Engineer: The target is the peptidase C-terminal archaeal/bacterial domain-containing protein from a Verrucomicrobiota bacterium, possibly just one domain of it.

Target sequence: MREDYWGGDLGSGEKKAVRQQLFKGNEYWFWLGTEVDKAKVSVHVYDSDGKLAEEPDSWEKGHFAAAHVIPKATGSYFIIVSVEQSPEERTHWALVYGFR

Starting minibinder: DEESSSISKRALIIMIEMVLEKAKKYGDVDGEFVDKLEYILEVAKKAEENEDDSEEFEEAVSEFARLLLENPDLLEKIFEEPQ

Analyst: The complexes are modeled, so every structure and binding outcome here is a prediction rather than a measurement.

Engineer: What does Phe57Leu+Leu75Ile do to the starting binder?

Analyst: This mutant ranks worse. In helix 3, Phe57 rests against target Tyr5, which leucine hardly reaches. In helix 4, Leu75 lies against target Trp31, Trp59 and Phe64, while isoleucine keeps only Trp59. Both mutations thin the packing on aromatic rings, so either could be responsible.

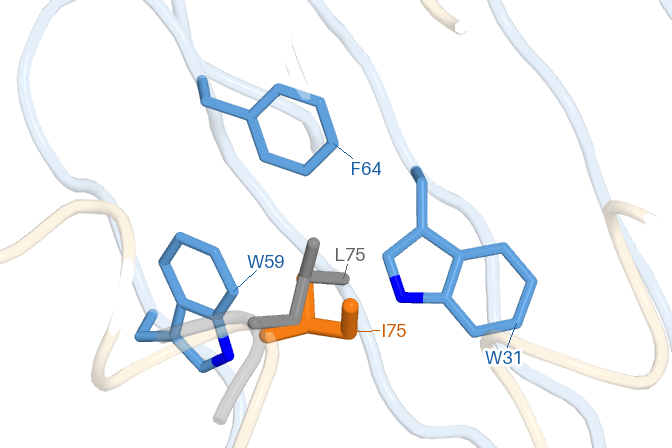
Leu75Ile beside target Trp31, Trp59 and Phe64, with the old side chain gray, the new one orange and target residues blue. The close-ups each come from a single predicted structure, whose polar contacts are dashed; the text counts only contacts that most of the models share.

Engineer: And Glu76Asn, in helix 4?

Analyst: It is predicted to be harmful. Glutamate packs against target Trp59 and Lys61 and forms a salt bridge with the lysine. Asparagine keeps Trp59 but offers Lys61 hydrogen bonds instead. Binder Lys22 also loses its hydrogen bond to target His63, so the cost may extend beyond the mutated site.

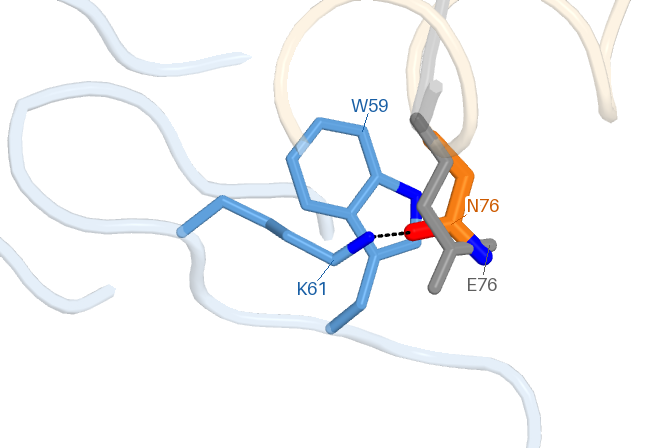
Glu76Asn with target Trp59 and Lys61.

Engineer: How does Met15Arg+Phe79Ala fare?

Analyst: It ranks far worse, and its placement on the target is too uncertain to assign new contacts. Met15, in helix 1, normally sits among target Trp31, Leu32, Phe64, Ala94 and Val96. Phe79, in helix 4, covers target Lys61, His63 and Phe64. Putting a charge into a greasy patch and removing a large ring are both plausible causes.

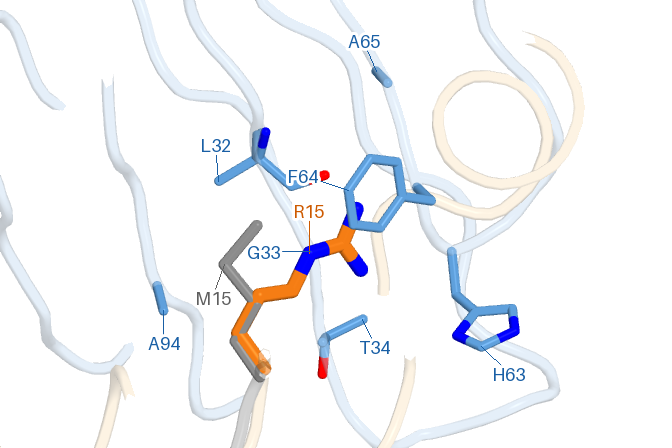
Met15Arg laid onto the earlier design's pose, with target Leu32, Gly33, Phe64 and Ala94 among the residues drawn.

Engineer: What about Ile7Gly, in helix 1?

Analyst: The prediction is that it is very damaging. Isoleucine only grazes target Gly7 and His92, and glycine still grazes His92, so direct contacts explain little. Next door, however, binder Ser8 leaves target Tyr5 and Trp6 and shifts its hydrogen bond from the backbone of target Gly7 to Gly8. Glycine favors helices poorly and may unsettle this stretch.

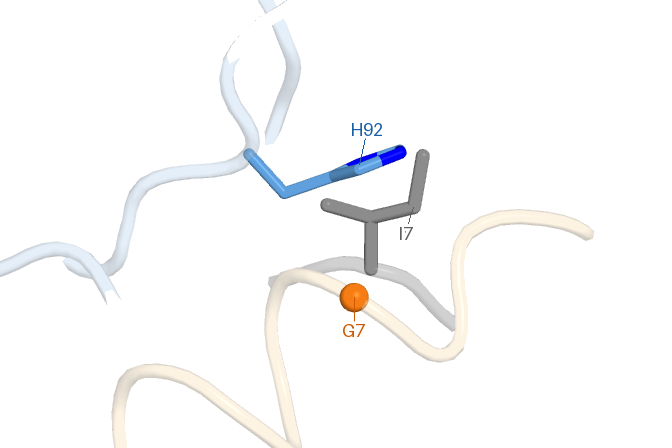
Ile7Gly near target His92, with the old binder laid onto the new pose.

Engineer: What happens with Ala11Tyr, further along that helix?

Analyst: That mutant ranks better and becomes the incumbent. Alanine touches target His92 and Ala94. Tyrosine reaches across target Gly7, Gly8, Asp9, His92 and Trp93, and hydrogen-bonds to Asp9. The glycines probably leave room for a flat ring, whose hydroxyl can find a polar partner. That apparently outweighs some packing lost by binder Leu12 and Met15.

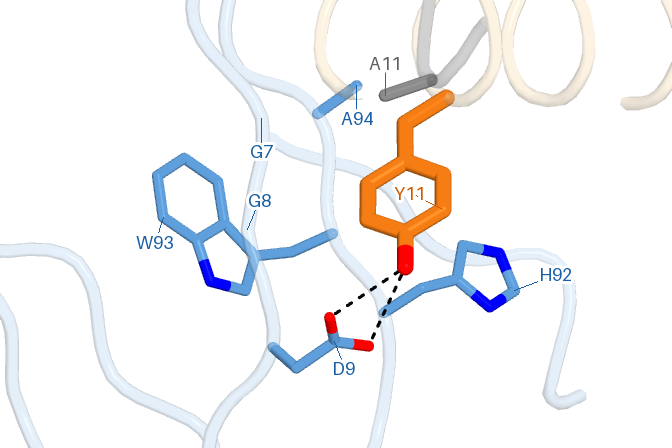
Ala11Tyr with target Gly7, Gly8, Asp9, His92, Trp93 and Ala94.

Engineer: With Tyr11 in place, how does Lys9Met+Phe64Val compare?

Analyst: It is predicted to be very harmful. At position 9 in helix 1, methionine leans on target Tyr5 just as lysine does. In helix 3, the binder's Phe64 reaches target Val96, whereas valine makes no lasting contact. Losing that ring is the more obvious suspect, though the pair is not separated.

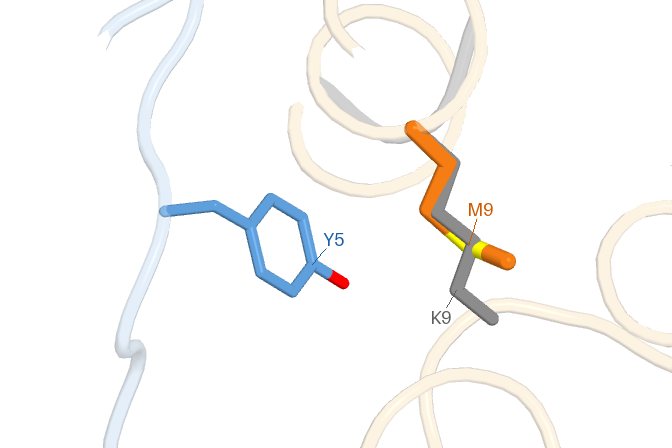
Lys9Met beside target Tyr5.

Engineer: And Met15Leu+Glu76Asp?

Analyst: This ranks worse than the incumbent. Leucine at 15 keeps target Phe64 and Ala94 and picks up Gly33, but loses Trp31. Aspartate at 76 retains the salt bridge to target Lys61 while giving up its packing there and on Trp59. Each shorter side chain leaves a tryptophan, which may be why such conservative changes carry a cost.

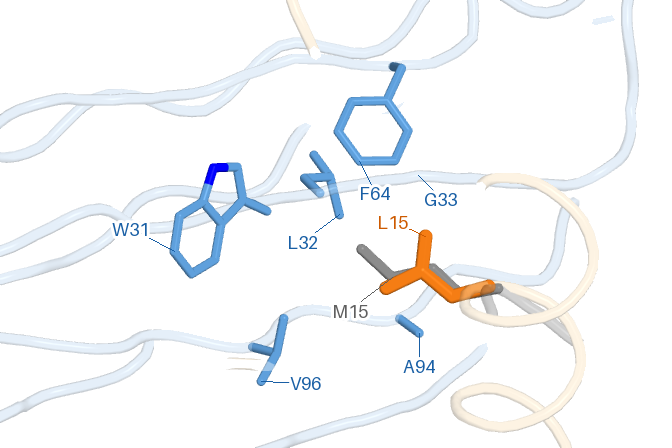
Met15Leu amid target Trp31, Leu32, Gly33, Phe64, Ala94 and Val96.

Engineer: What comes of Leu12His+Leu69Gly?

Analyst: Together they are predicted to be highly damaging. In helix 1, Leu12 touches target Tyr5; histidine adds Trp6 and Ala94, with a hydrogen bond to the Trp6 backbone, while binder Ser8 loses its hold nearby. In helix 3, Leu69 covers target Trp29, Trp31, Gly98 and Phe99, and its backbone hydrogen-bonds to Arg100. Glycine merely brushes Trp31 and Arg100. Uncovering that aromatic patch probably hurts, but histidine may share the blame.

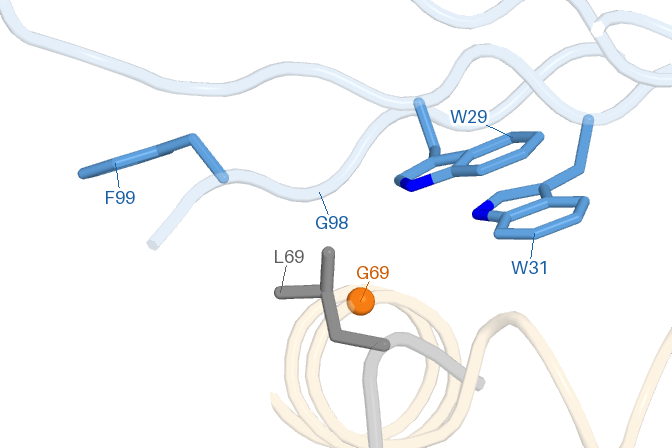
Leu69Gly with target Trp29, Trp31, Gly98 and Phe99.

Engineer: How about Leu75Phe by itself?

Analyst: It ranks far worse. Phenylalanine meets the same target residues as leucine: Trp31, Trp59 and Phe64. Elsewhere, binder Met18 and Phe79 both lose target His63, and Met18 also leaves Gly33. I infer that the ring is too bulky for this spot and displaces its neighbors.

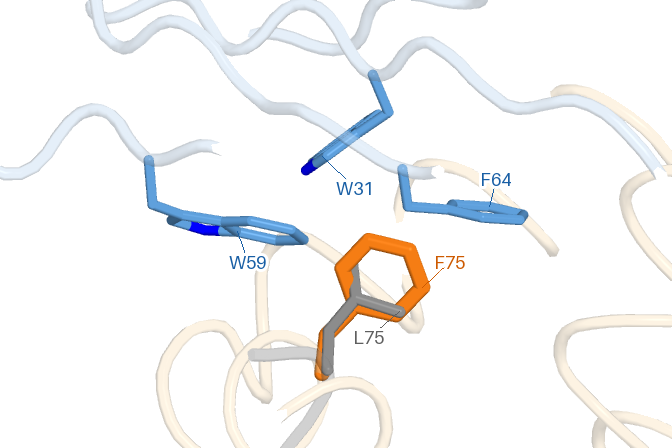
Leu75Phe against target Trp31, Trp59 and Phe64.

Engineer: And Glu80Asp, in the loop after helix 4?

Analyst: It is predicted to be harmless, with no clear gain, so the incumbent stays. Both acids pack against target Lys61 and form a salt bridge with it. A loop and a flexible lysine can presumably absorb the difference in length.

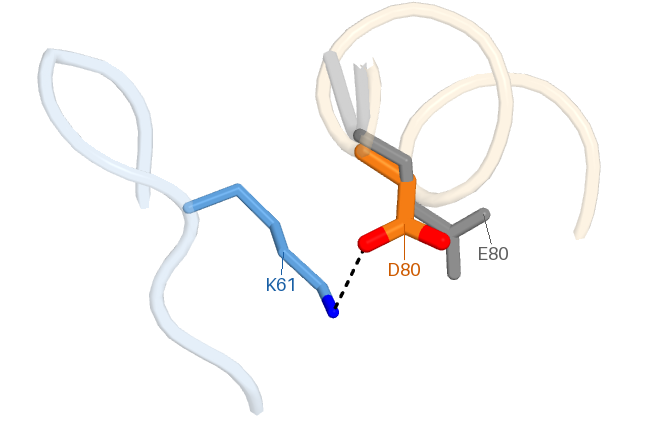
Glu80Asp beside target Lys61.

Engineer: What does Glu58Ala+Phe64Trp do in helix 3?

Analyst: The pair is predicted to be harmful. Glu58 sits near the like-charged target Asp4; alanine removes that pairing but has no stable contact of its own. Tryptophan at binder position 64 touches target Val96, as phenylalanine does. Binder Glu80 lets go of target Lys61 and Tyr11 loses target Trp93, but the contacts do not show which mutation is responsible.

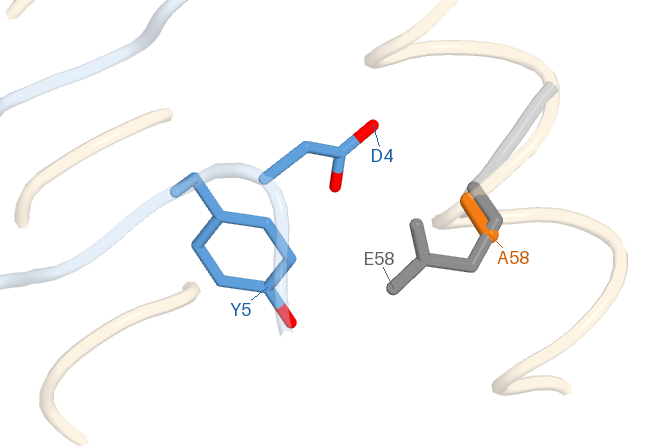
Glu58Ala near target Asp4 and Tyr5.

Engineer: What about Met18Tyr+Leu75Phe?

Analyst: This mutant ranks far below the incumbent. Met18, in helix 1, lies along target Gly33, Thr34, His63 and Phe64; tyrosine trades the first two for Glu35. Phe75 keeps leucine's aromatic partners, while binder Lys22 and Phe79 lose their hold on target His63. Leu75Phe is already very damaging alone in the predictions, so this says little about tyrosine.

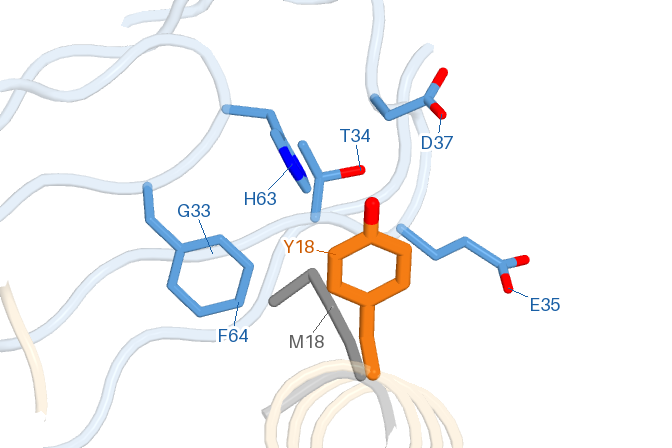
Met18Tyr with target Gly33, Thr34, Glu35, Asp37, His63 and Phe64.

Engineer: How does Ser8Lys turn out, in helix 1?

Analyst: It is predicted to be tolerated, ranking about level with the incumbent, and is not kept. Serine touches target Tyr5 and Trp6 and hydrogen-bonds to the Gly7 backbone. Lysine drops that bond but packs along all three residues, which may compensate.

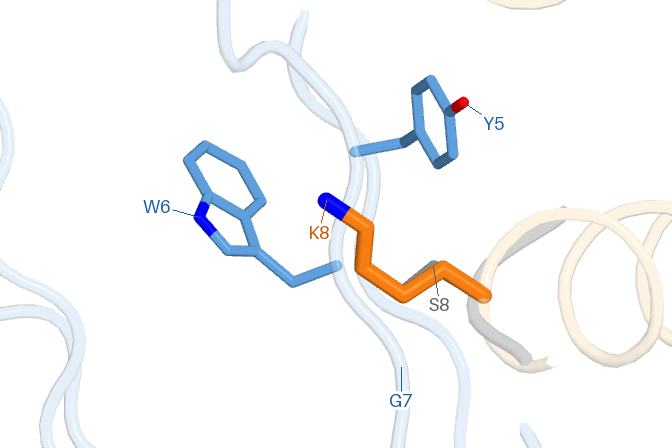
Ser8Lys alongside target Tyr5, Trp6 and Gly7.

Engineer: And Phe79Gln?

Analyst: That mutation is predicted to be severely damaging. Phenylalanine packs against target Lys61, His63 and Phe64. Glutamine still touches Lys61 and Phe64 and hydrogen-bonds to the backbones of Lys61 and His63, while binder Glu76 loses its salt bridge. The new bonds seem a poor substitute for a broad nonpolar ring, perhaps because polar groups must shed water to form them.

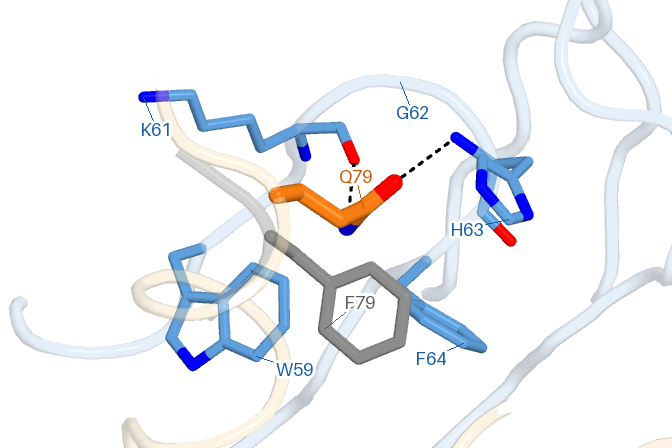
Phe79Gln with target Trp59, Lys61, Gly62, His63 and Phe64.

Engineer: What is the outcome for Ser8Phe+Gln83Arg?

Analyst: It ranks worse. Phenylalanine at 8 touches target Tyr5 and Gly7, losing serine's Trp6 contact and hydrogen bond. Lysine does without that bond too, so its loss alone is an unlikely explanation. Neither residue at the binder's terminal position 83 settles on the target, though nearby Glu80 loses its salt bridge to target Lys61. Either mutation could contribute.

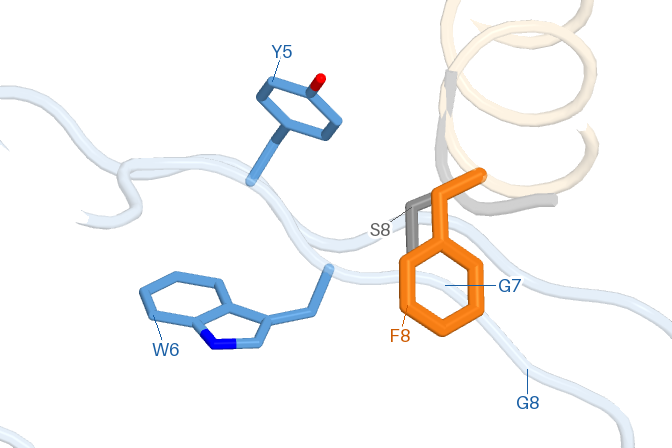
Ser8Phe beside target Tyr5, Trp6, Gly7 and Gly8.

Engineer: What happens with Glu76Val?

Analyst: It is predicted to be harmless, ranking about the same, and the incumbent stands. Valine keeps target Trp59 and gives up Lys61 entirely, so this salt bridge appears dispensable. Asparagine also touches Trp59 yet ranks worse, so contacts alone do not explain the difference. A nonpolar side chain may suit the tryptophan better than a short polar one.

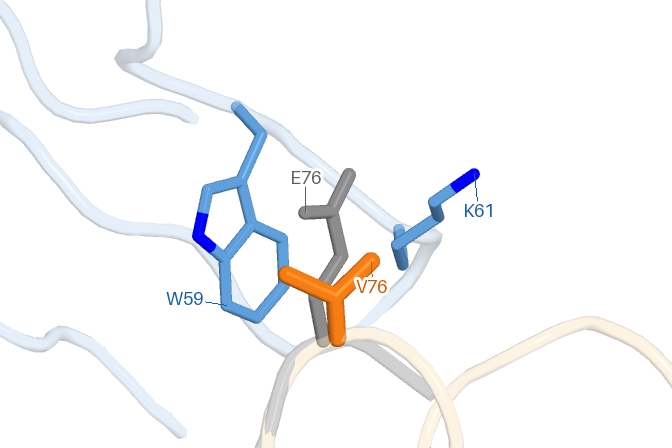
Glu76Val with target Trp59 and Lys61.

Engineer: And Leu12Met+Leu69Thr?

Analyst: The combination is predicted to be advantageous and becomes the incumbent. Methionine at 12 keeps target Tyr5 and extends to Val96. Threonine at 69 retains leucine's packing on target Trp29, Gly98 and Phe99 and the backbone hydrogen bond to Arg100, and now hydrogen-bonds to Trp31. Binder Met15 and Pro72 gain packing, although Leu75 loses target Phe64 and Glu80 its salt bridge. Longer reach at 12 and a polar partner for the tryptophan could both help; neither is tested alone.

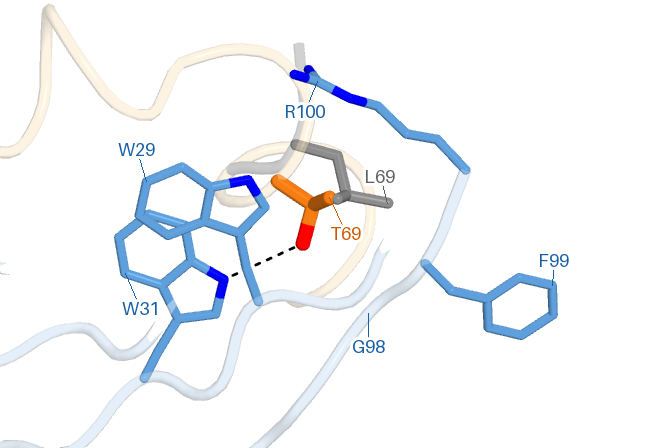
Leu69Thr with target Trp29, Trp31, Gly98, Phe99 and Arg100.

Engineer: Which design comes out best overall?

Analyst: The one carrying Ala11Tyr+Leu12Met+Leu69Thr, which ranks better than the start and has a confidently modeled interface.

Final sequence: DEESSSISKRYMIIMIEMVLEKAKKYGDVDGEFVDKLEYILEVAKKAEENEDDSEEFEEAVSEFARLLTENPDLLEKIFEEPQ

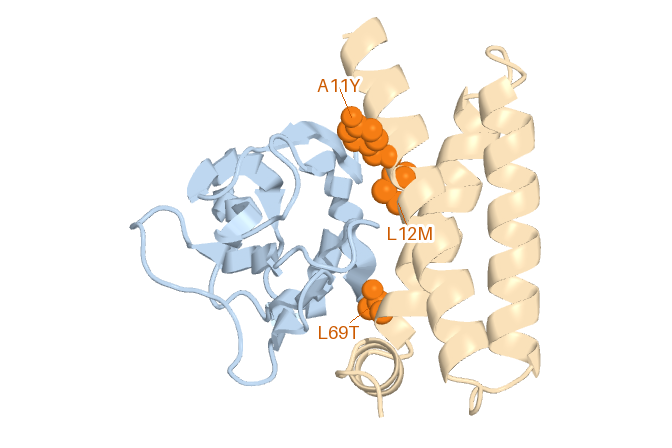
The whole final complex, with the target pale blue, the binder pale orange and side chains that differ from the start as orange spheres.

Engineer: So what does this target want from a binder?

Analyst: The predictions favor closely fitted, mostly nonpolar side chains over its aromatic-rich strands. On helix 1, that means Tyr11 lying across the target's glycines to reach Asp9, with flexible methionines at 15 and 18 near target Gly33 and Phe64. Met12 and Thr69 are favored as a pair, reaching target Val96 and Trp31 respectively. On helix 3, the better designs keep binder Phe57 against target Tyr5 and binder Phe64 against Val96, though these change only in double mutants. On helix 4, position 75 favors leucine by the target's tryptophans, and 79 favors phenylalanine over target His63 and Phe64.

There is more freedom at binder position 8, which accepts lysine, at 76, which accepts valine, and at 80, which accepts aspartate. The predictions argue against glycine at 7, phenylalanine at 75, asparagine at 76 and glutamine at 79. Less directly, they also disfavor burying a charge at 15 or removing the side chain at 69. Added hydrogen bonds look most useful when the surrounding packing is preserved.